Target, the bacterial antitoxin HipB: MLITSPKQLGIYLRDVRRNQRRNQTKVGDIVGLKQTTVSKLERDPTSSSIESLMRLLSSLDLELHIQDKAVSREQAKLRDPDDW

Starting antibody Fv: VH: QVQLLESGGKLVKPGGSLRLSCAASGFTFSNRDMIWIRQAPGKGLEWISYINDSGSIAIYADSLMGRFTISRDNAKNSLYLQMNSLRTEDTAVYYCARYKYFPLPDGGLYQAVAHWGQGTLVTVSS VL: DIVMTQSPLSLPVTPGEPASISCRSSQSLLVSDGLNFLEWYLQKPGQSPQLLIYLASNRFSGVPDRFSGSGSGTDFTLKISRVEAEDAGVYYCMQDLQVAPTFGGGTKVEIK

This is the structural model for those sequences.
């Protein structure tokens, strides 16, 4: 999933959790996060620590990929040249 | 050119099952998140389901109550919607749709739904 | 989920006159980068929807410049400066801040 903003990230994490049919307490317990921390991450990731974010990603079986914007843009063009 | 072609829509009795297919061409299907959207006759657009590029994550509208399953076969460039326990309110044209990347002024990317298939009609009636 | 409300529901327009369609969201679609996660679509009679405007104000490729989008936060407007016969159809706004996008109820533009 392409994430363009922190707010979109929080909503994406909530949507993934709901797709797994798991509540905030259940996903948090696996990685030592309180339900309130999971709730804050989903509403506003900027108010939580990077450590808490990384723990939630692990609980949801997600990983963070970081890419140079220029590389990401060129890869998008190469994948679908007629779409650009 | 991007093409999305839905098939499998037909008349089905309430309680029945139906599988819709969407054949994709003109782009690298395995690199794109996909969605299903439906439109009841004379009504507006309703999102149904999302699936990511690998098919590992699927998200559904709450109104489906676990009756529908989205899937994809990247080797066959195909998207599917398995519909079970069909109801009369599921009568609609079903569209598959694809995201497109858009450049941002800061050099980043945004994606939005830009390509829609022609739709396939599902009618649920006794 | 974010509820999208459009007005008017029906808009009869004389060719050559302007049209204006309103869209309101139950939550702000504005993010910290100044982006508004809102699209406009046109569904012409008998056709599938087509993208007109992305990120509230950007015309999609091939869309005539008589179409313009504006607004921010919760209030958005699509304007057609001079309506043509080919502009008839149902216009939808959509938010895609969520993975599960939601659509407005639609505005049917009819040519008199």
């Amino acid at each position: 999933m392409l994430i363009t903003s922190p707010k979109q990230l929080g909503i994406y994490l909530r949507d993934v959790r709901r797709n797994q049919r798991r509540n905030q307490t259940k996903v948090g317990d696996i990685v030592g996060l309180k339900q309130t921390t999971v709730s804050k991450l989903e509403r506003d990731p900027t108010s939580s620590s990077i450590e808490s974010l990384m723990r939630l990603l692990s609980s949801l079986d997600l990983e963070l990929h970081i890419q140079d914007k220029a590389v990401s843009r060129e890869q998008a063009k190469l994948r679908d040249p007629d779409d650009w | 050119q991007v093409q999305l072609l839905e098939s499998g829509g037909k008349l089905v009795k309430p309680g029945g099952s139906l599988r819709l297919s969407c054949a994709a061409s003109g782009f690298t299907f395995s690199n794109r998140d996909m969605i299903w959207i439906r439109q009841a006759p004379g009504k507006g657009l309703e999102w149904i389901s999302y699936i990511n590029d690998s098919g590992s994550i699927a998200i559904y509208a709450d109104s489906l109550m676990g009756r529908f399953t989205i899937s994809r076969d990247n080797a066959k460039n195909s998207l599917y919607l398995q519909m079970n326990s069909l109801r009369t309110e599921d009568t609609a044209v079903y569209y598959c749709a694809r995201y497109k990347y858009f450049p941002l002024p800061d050099g980043g990317l945004y994606q939005a739904v830009a390509h829609w298939g022609q739709g396939t009609l599902v009618t649920v009636s006794s | 989920d974010i509820v999208m409300t459009q007005s008017p529901l029906s808009l009869p327009v004389t060719p050559g006159e302007p049209a204006s369609i309103s869209c309101r969201s139950s939550q702000s679609l504005l993010v910290s980068d100044g982006l508004n996660f809102l699209e406009w679509y046109l569904q012409k009679p008998g056709q599938s929807p087509q993208l007109l405007i992305y990120l509230a104000s950007n015309r999609f490729s091939g869309v005539p410049d008589r179409f313009s989008g504006s607004g921010s936060g919760t209030d958005f407007t699509l304007k057609i400066s001079r309506v043509e016969a080919e502009d008839a159809g149902v216009y939808y706004c959509m938010q895609d801040l969520q993975v599960a996008p939601t659509f407005g109820g639609g505005t049917k533009v009819e040519i008199k």

Binder residues are labelled HC (heavy chain) or LC (light chain) and numbered sequentially along each chain. All structures and outcomes were computed predictions, untested by experiment.

The site spanned both ends of the HipB sequence. In the starting design, HC CDR2 and the LC loops met the target's N-terminal segment, from Met1 to Asn19. HC CDR1 and CDR3 met the C-terminal helix and the acidic tail, including target Asp80, Asp83 and Trp84, and CDR3 also reached the N-terminal segment. Each design was made from, and compared with, the best so far, called the incumbent.

## Design 1: HC Ile57Leu and Leu109Ser

Swapping HC Ile57Leu and HC Leu109Ser together gave a design that ranked worse than the start. HC Ile57 had rested against target Val16, while HC Leu109 had packed against target Ser72, Arg73 and Trp84 and made a backbone hydrogen bond to Thr4. The variant could not be placed reliably. Serine probably offered too little nonpolar surface, but the swaps were not separated.

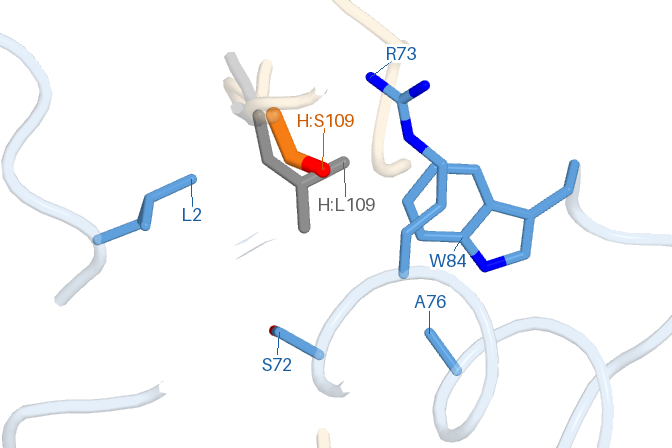
HC Leu109Ser, with the old side chain gray, the new one orange, and target Leu2, Ser72, Arg73, Ala76 and Trp84 blue. These views use one predicted model apiece and draw its polar contacts as dashes; the description keeps to bonds found in a majority of the models.

## Design 2: HC Arg98Pro

Predicted affinity fell with HC Arg98Pro. The arginine, at the base of CDR3, had formed a salt bridge with target Asp83. Proline removed that charge and may have distorted the loop, although the variant's pose was too uncertain to show this.

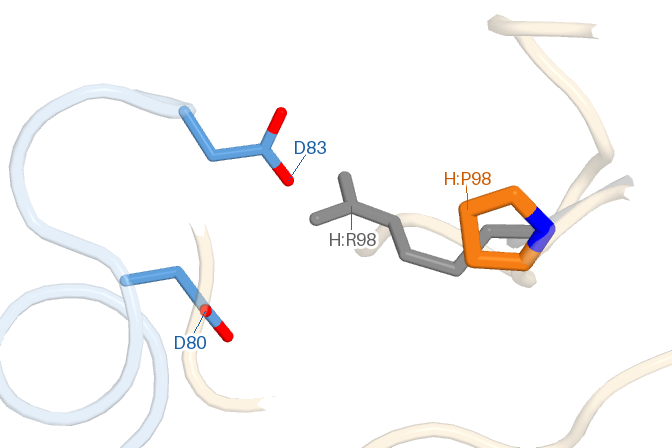
HC Arg98Pro laid onto the earlier design's pose, with target Asp80 and Asp83.

## Design 3: HC Leu109Ile

HC Leu109Ile scored below the starting design, which remained the incumbent. No dependable binding geometry emerged. Isoleucine matches leucine in size and hydrophobicity but branches closer to the backbone, so the surface around target Ser72, Arg73 and Trp84 appeared sensitive to shape.

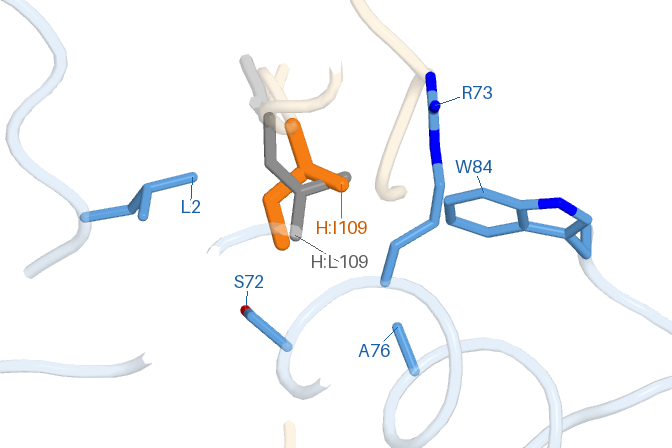
HC Leu109Ile among target Leu2, Ser72, Arg73, Ala76 and Trp84.

## Design 4: HC Asn31Tyr

With HC Asn31Tyr, predicted affinity rose, and the design became the incumbent. Both the old and the new CDR1 residue packed against target Arg79. The aromatic ring plausibly offered a broader surface to the arginine's long chain and flat guanidinium group, improving an existing contact.

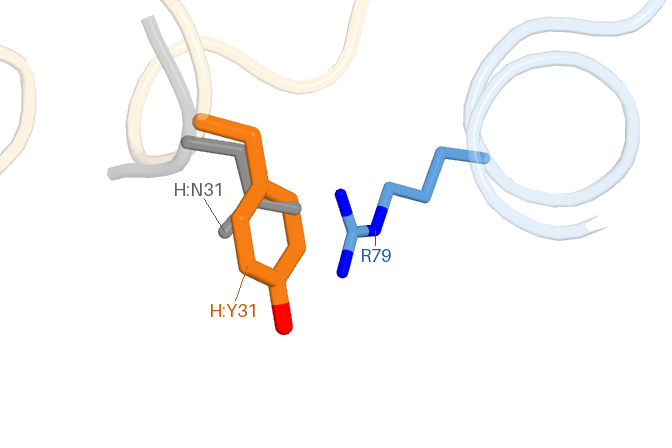
HC Asn31Tyr beside target Arg79.

## Design 5: HC Arg32Tyr and LC Asp96Ile

The pair HC Arg32Tyr and LC Asp96Ile ranked better, and both swaps were carried forward. HC Arg32 had formed salt bridges with target Asp80 and Asp83, whereas tyrosine only grazed Arg79 and Asp80. LC Asp96 had brushed target Gln8, and isoleucine made no lasting contact.

Elsewhere, HC Thr28 lost its hydrogen bonds to target Arg79 and Asp80. Target Asp80 gained a salt bridge from HC Arg98 and a hydrogen bond to its backbone from HC Lys100, and the HC Tyr60 backbone bonded to target Asn19. The benefit may have come from CDR3 taking over at Asp80, but neither swap could be credited alone.

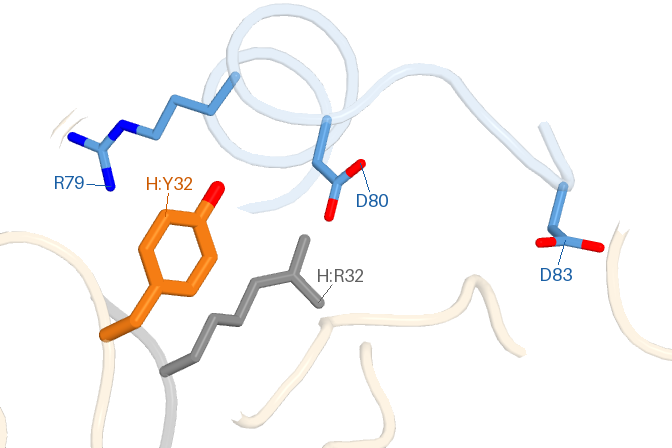
HC Arg32Tyr with target Arg79, Asp80 and Asp83.

## Design 6: HC Pro103Leu

HC Pro103Leu ranked worse than the incumbent. Proline had lain against target Trp84, while leucine leaned on Arg73 instead. HC Lys100 lost its hold on target Asp80, although HC Tyr32 gained contacts there and HC Arg98 paired with target Asp83. Proline probably both suited the tryptophan ring and steadied the loop.

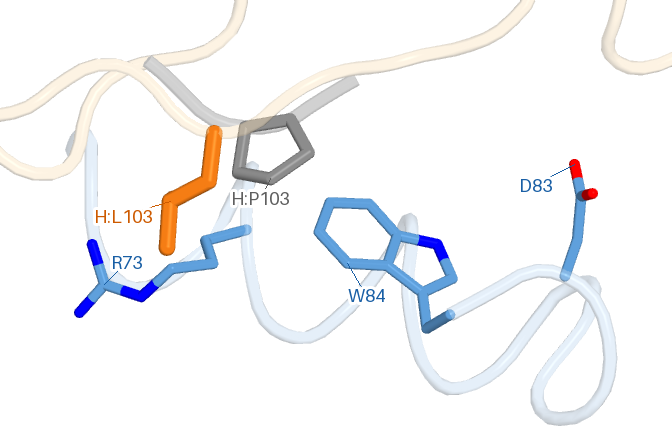
HC Pro103Leu near target Arg73, Asp83 and Trp84.

## Design 7: LC Gln98Asp

LC Gln98Asp left predicted affinity about level and was not kept. Aspartate retained the packing against target Ile11 and added a salt bridge with Arg14, but sat near the like-charged Asp15. That repulsion, along with lost contacts at target Thr4, Lys7 and Gln8, may have cancelled the gain.

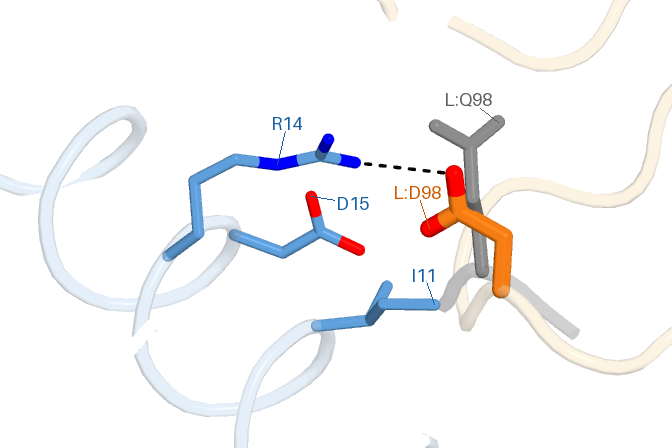
LC Gln98Asp with target Ile11, Arg14 and Asp15.

## Design 8: HC Leu109Val

The design carrying HC Leu109Val scored below the incumbent. Valine kept leucine's contacts with target Arg73 and Ala76 and added Leu2, but lost Ser72, Trp84 and the backbone hydrogen bond to Thr4. Taken with the isoleucine and serine variants, this suggested that the position needed leucine's particular reach and shape.

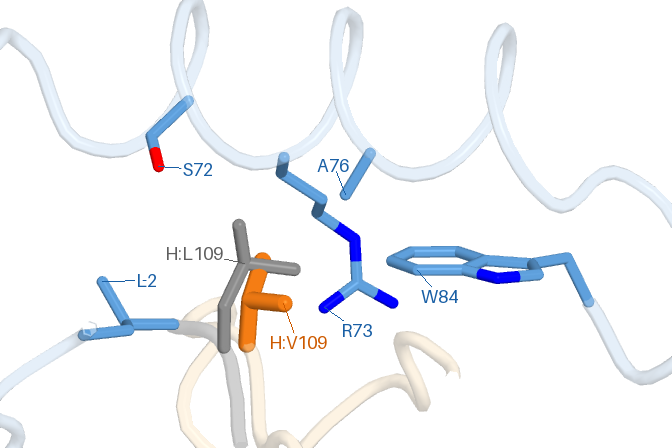
HC Leu109Val among target Leu2, Ser72, Arg73, Ala76 and Trp84.

## Design 9: HC Tyr110Val

HC Tyr110Val scored above the incumbent and replaced it. Tyrosine and valine alike made only glancing contact with target Leu2 and Thr4, so direct contacts did not explain the result. Neighbouring HC Gln111 gained packing against target Met1, perhaps because the smaller residue let the loop settle differently.

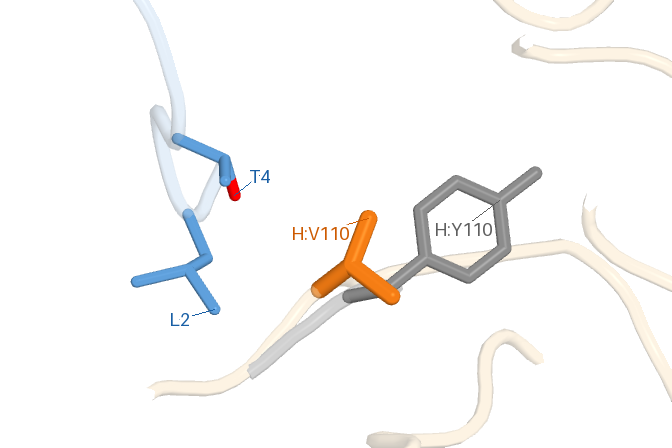
HC Tyr110Val beside target Leu2 and Thr4.

## Design 10: HC Leu104Ser and LC Val31Leu

When HC Leu104Ser was combined with LC Val31Leu, predicted affinity fell sharply. HC position 104 kept its backbone hydrogen bond to target Arg73. LC Val31 had packed against target Ser5 and Lys7, but leucine retained only Ser5. Contacts also disappeared between HC Ile59 and target Val16, HC Leu109 and target Thr4, and HC Gln111 and target Met1. These scattered losses suggested a shifted pose, which either swap could have caused.

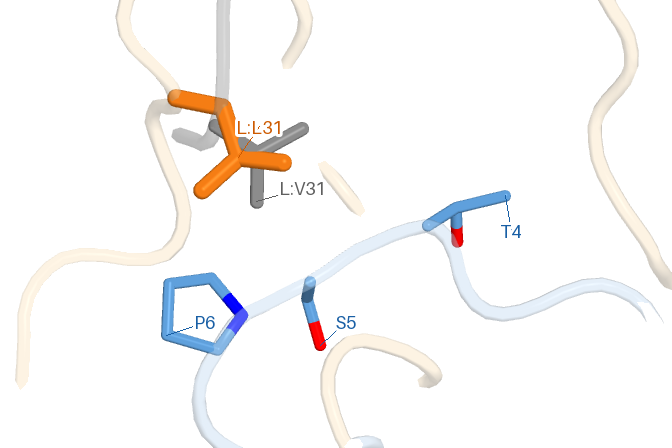
LC Val31Leu with target Thr4, Ser5 and Pro6, the old binder laid onto the new pose.

## Design 11: LC Ser28Arg and Tyr54Phe

Together, LC Ser28Arg and LC Tyr54Phe ranked worse. The backbone hydrogen bond from LC Ser28 to target Lys7 gave way to a faint contact, and arginine may have been unwelcome beside another positive charge. Framework LC Tyr54 had skimmed target Asp83, whereas phenylalanine had no consistent partner. Hydrogen bonds from the HC to target Met1 and Asn19 were also lost, and each swap's share remained unresolved.

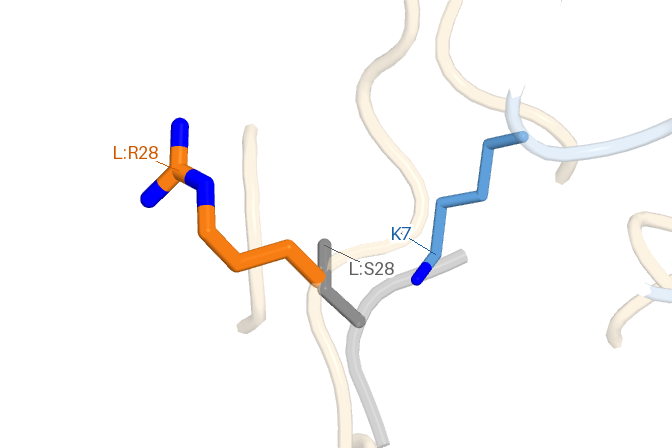
LC Ser28Arg next to target Lys7.

## Design 12: HC Tyr101Lys and Pro103Ser

Predicted affinity fell after the CDR3 swaps HC Tyr101Lys and HC Pro103Ser. Lysine still packed against target Leu2 and Ala76, though it brought a charge to nonpolar partners. Serine barely reached target Arg73 and Trp84, giving up proline's packing on the tryptophan. That loss echoed design 6, but either swap could have contributed.

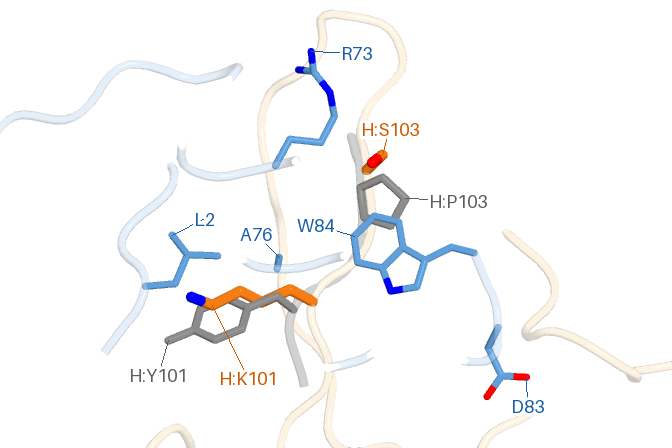
HC Tyr101Lys and Pro103Ser with target Leu2, Arg73, Ala76, Asp83 and Trp84.

## Design 13: HC Tyr50Lys

HC Tyr50Lys scored far below the incumbent. The CDR2 tyrosine had packed against target Met1 and hydrogen-bonded to its backbone, while lysine held no stable contact. HC Tyr101 also came away from target Leu2 and Ala76. The ring and hydroxyl therefore seemed to anchor the target's N-terminus in a way that a flexible, charged side chain could not.

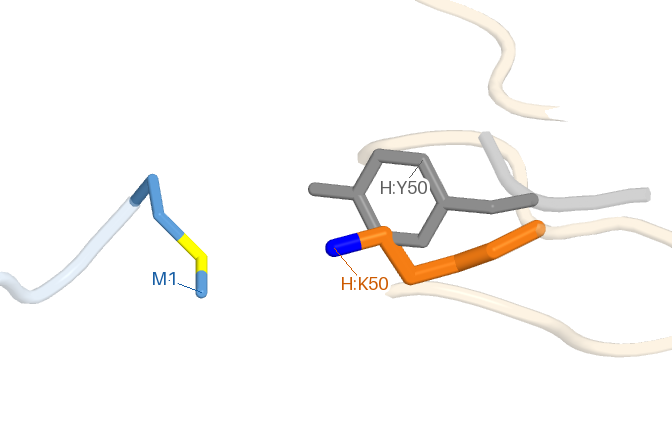
HC Tyr50Lys beside target Met1.

## Design 14: LC Phe60Tyr

With LC Phe60Tyr in CDR2, the design ranked worse. Both rings packed against target Asp83, and the added hydroxyl gained no hydrogen bond. HC Gln111 lost its packing on target Met1, but the local contacts offered no clear explanation.

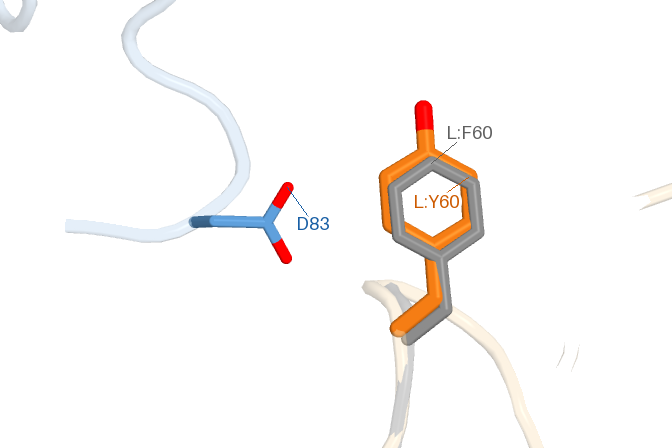
LC Phe60Tyr next to target Asp83.

## Design 15: HC Tyr32Pro and Asp33Ser

HC Tyr32Pro with HC Asp33Ser scored below the incumbent. HC Tyr32 had lightly touched target Arg79 and Asp80, and HC Asp33 had hydrogen-bonded to the backbone of target Met1. Neither replacement engaged the target steadily. HC Thr28 and Tyr31 gained contacts, but HC Tyr50 lost its hydrogen bond to target Met1. A looser hold on the N-terminus was one plausible cause, and a CDR1 reshaped by proline another.

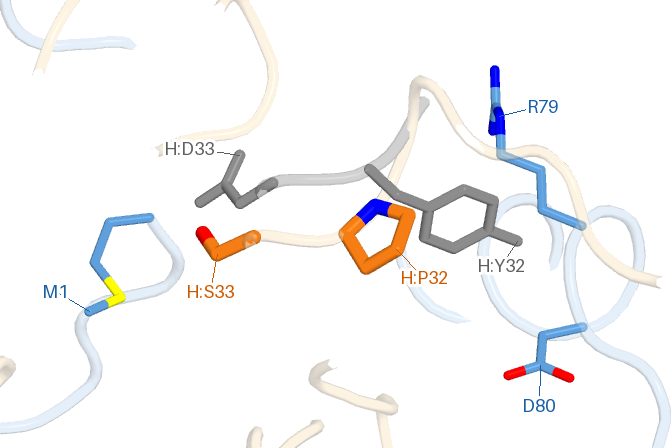
HC Tyr32Pro and Asp33Ser with target Met1, Arg79 and Asp80.

## The best design and the target's preferences

Design 9 was the overall best: VH: QVQLLESGGKLVKPGGSLRLSCAASGFTFSYYDMIWIRQAPGKGLEWISYINDSGSIAIYADSLMGRFTISRDNAKNSLYLQMNSLRTEDTAVYYCARYKYFPLPDGGLVQAVAHWGQGTLVTVSS VL: DIVMTQSPLSLPVTPGEPASISCRSSQSLLVSDGLNFLEWYLQKPGQSPQLLIYLASNRFSGVPDRFSGSGSGTDFTLKISRVEAEDAGVYYCMQILQVAPTFGGGTKVEIK

It carried HC Asn31Tyr, Arg32Tyr and Tyr110Val together with LC Asp96Ile. It ranked far better than the start, and its interface was predicted with moderate confidence.

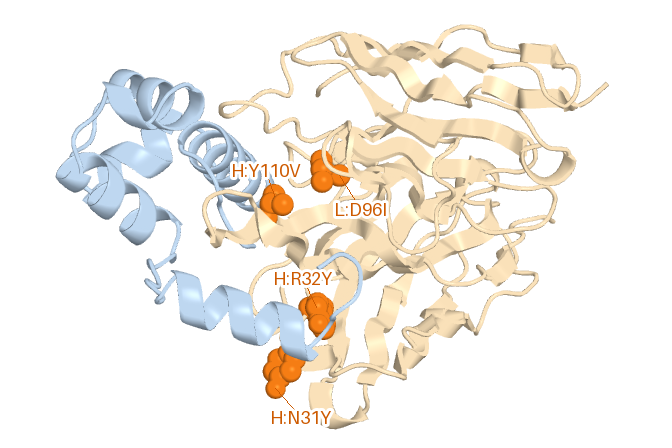
The whole final complex, with the target pale blue, the binder pale orange and the side chains that differ from the start as orange spheres.

The predictions favored a binder that held both ends of HipB. At the N-terminus, they favored tyrosine at HC 50 for packing and hydrogen bonding to target Met1. The best design also kept HC Asp33 there, HC Tyr101 against target Leu2, and aliphatic LC Val31, Leu97 and Val99 along the first helix, although none of these was tested alone.

Toward the C-terminus, the predictions favored leucine at HC 109 and proline at HC 103 against target Trp84, tyrosine at HC 31 against target Arg79, and phenylalanine at LC 60 against target Asp83. Positive HC Arg98 and Lys100 complemented the acidic tail, while at HC 110, which had little target contact, valine was preferred to tyrosine.

The swaps to avoid, by these predictions, were lysine at HC 50, proline at HC 98 and those that gave up packing on target Trp84. Even conservative swaps at HC 109 and LC 60 lowered predicted affinity, and a new salt bridge beside a like charge brought no net gain.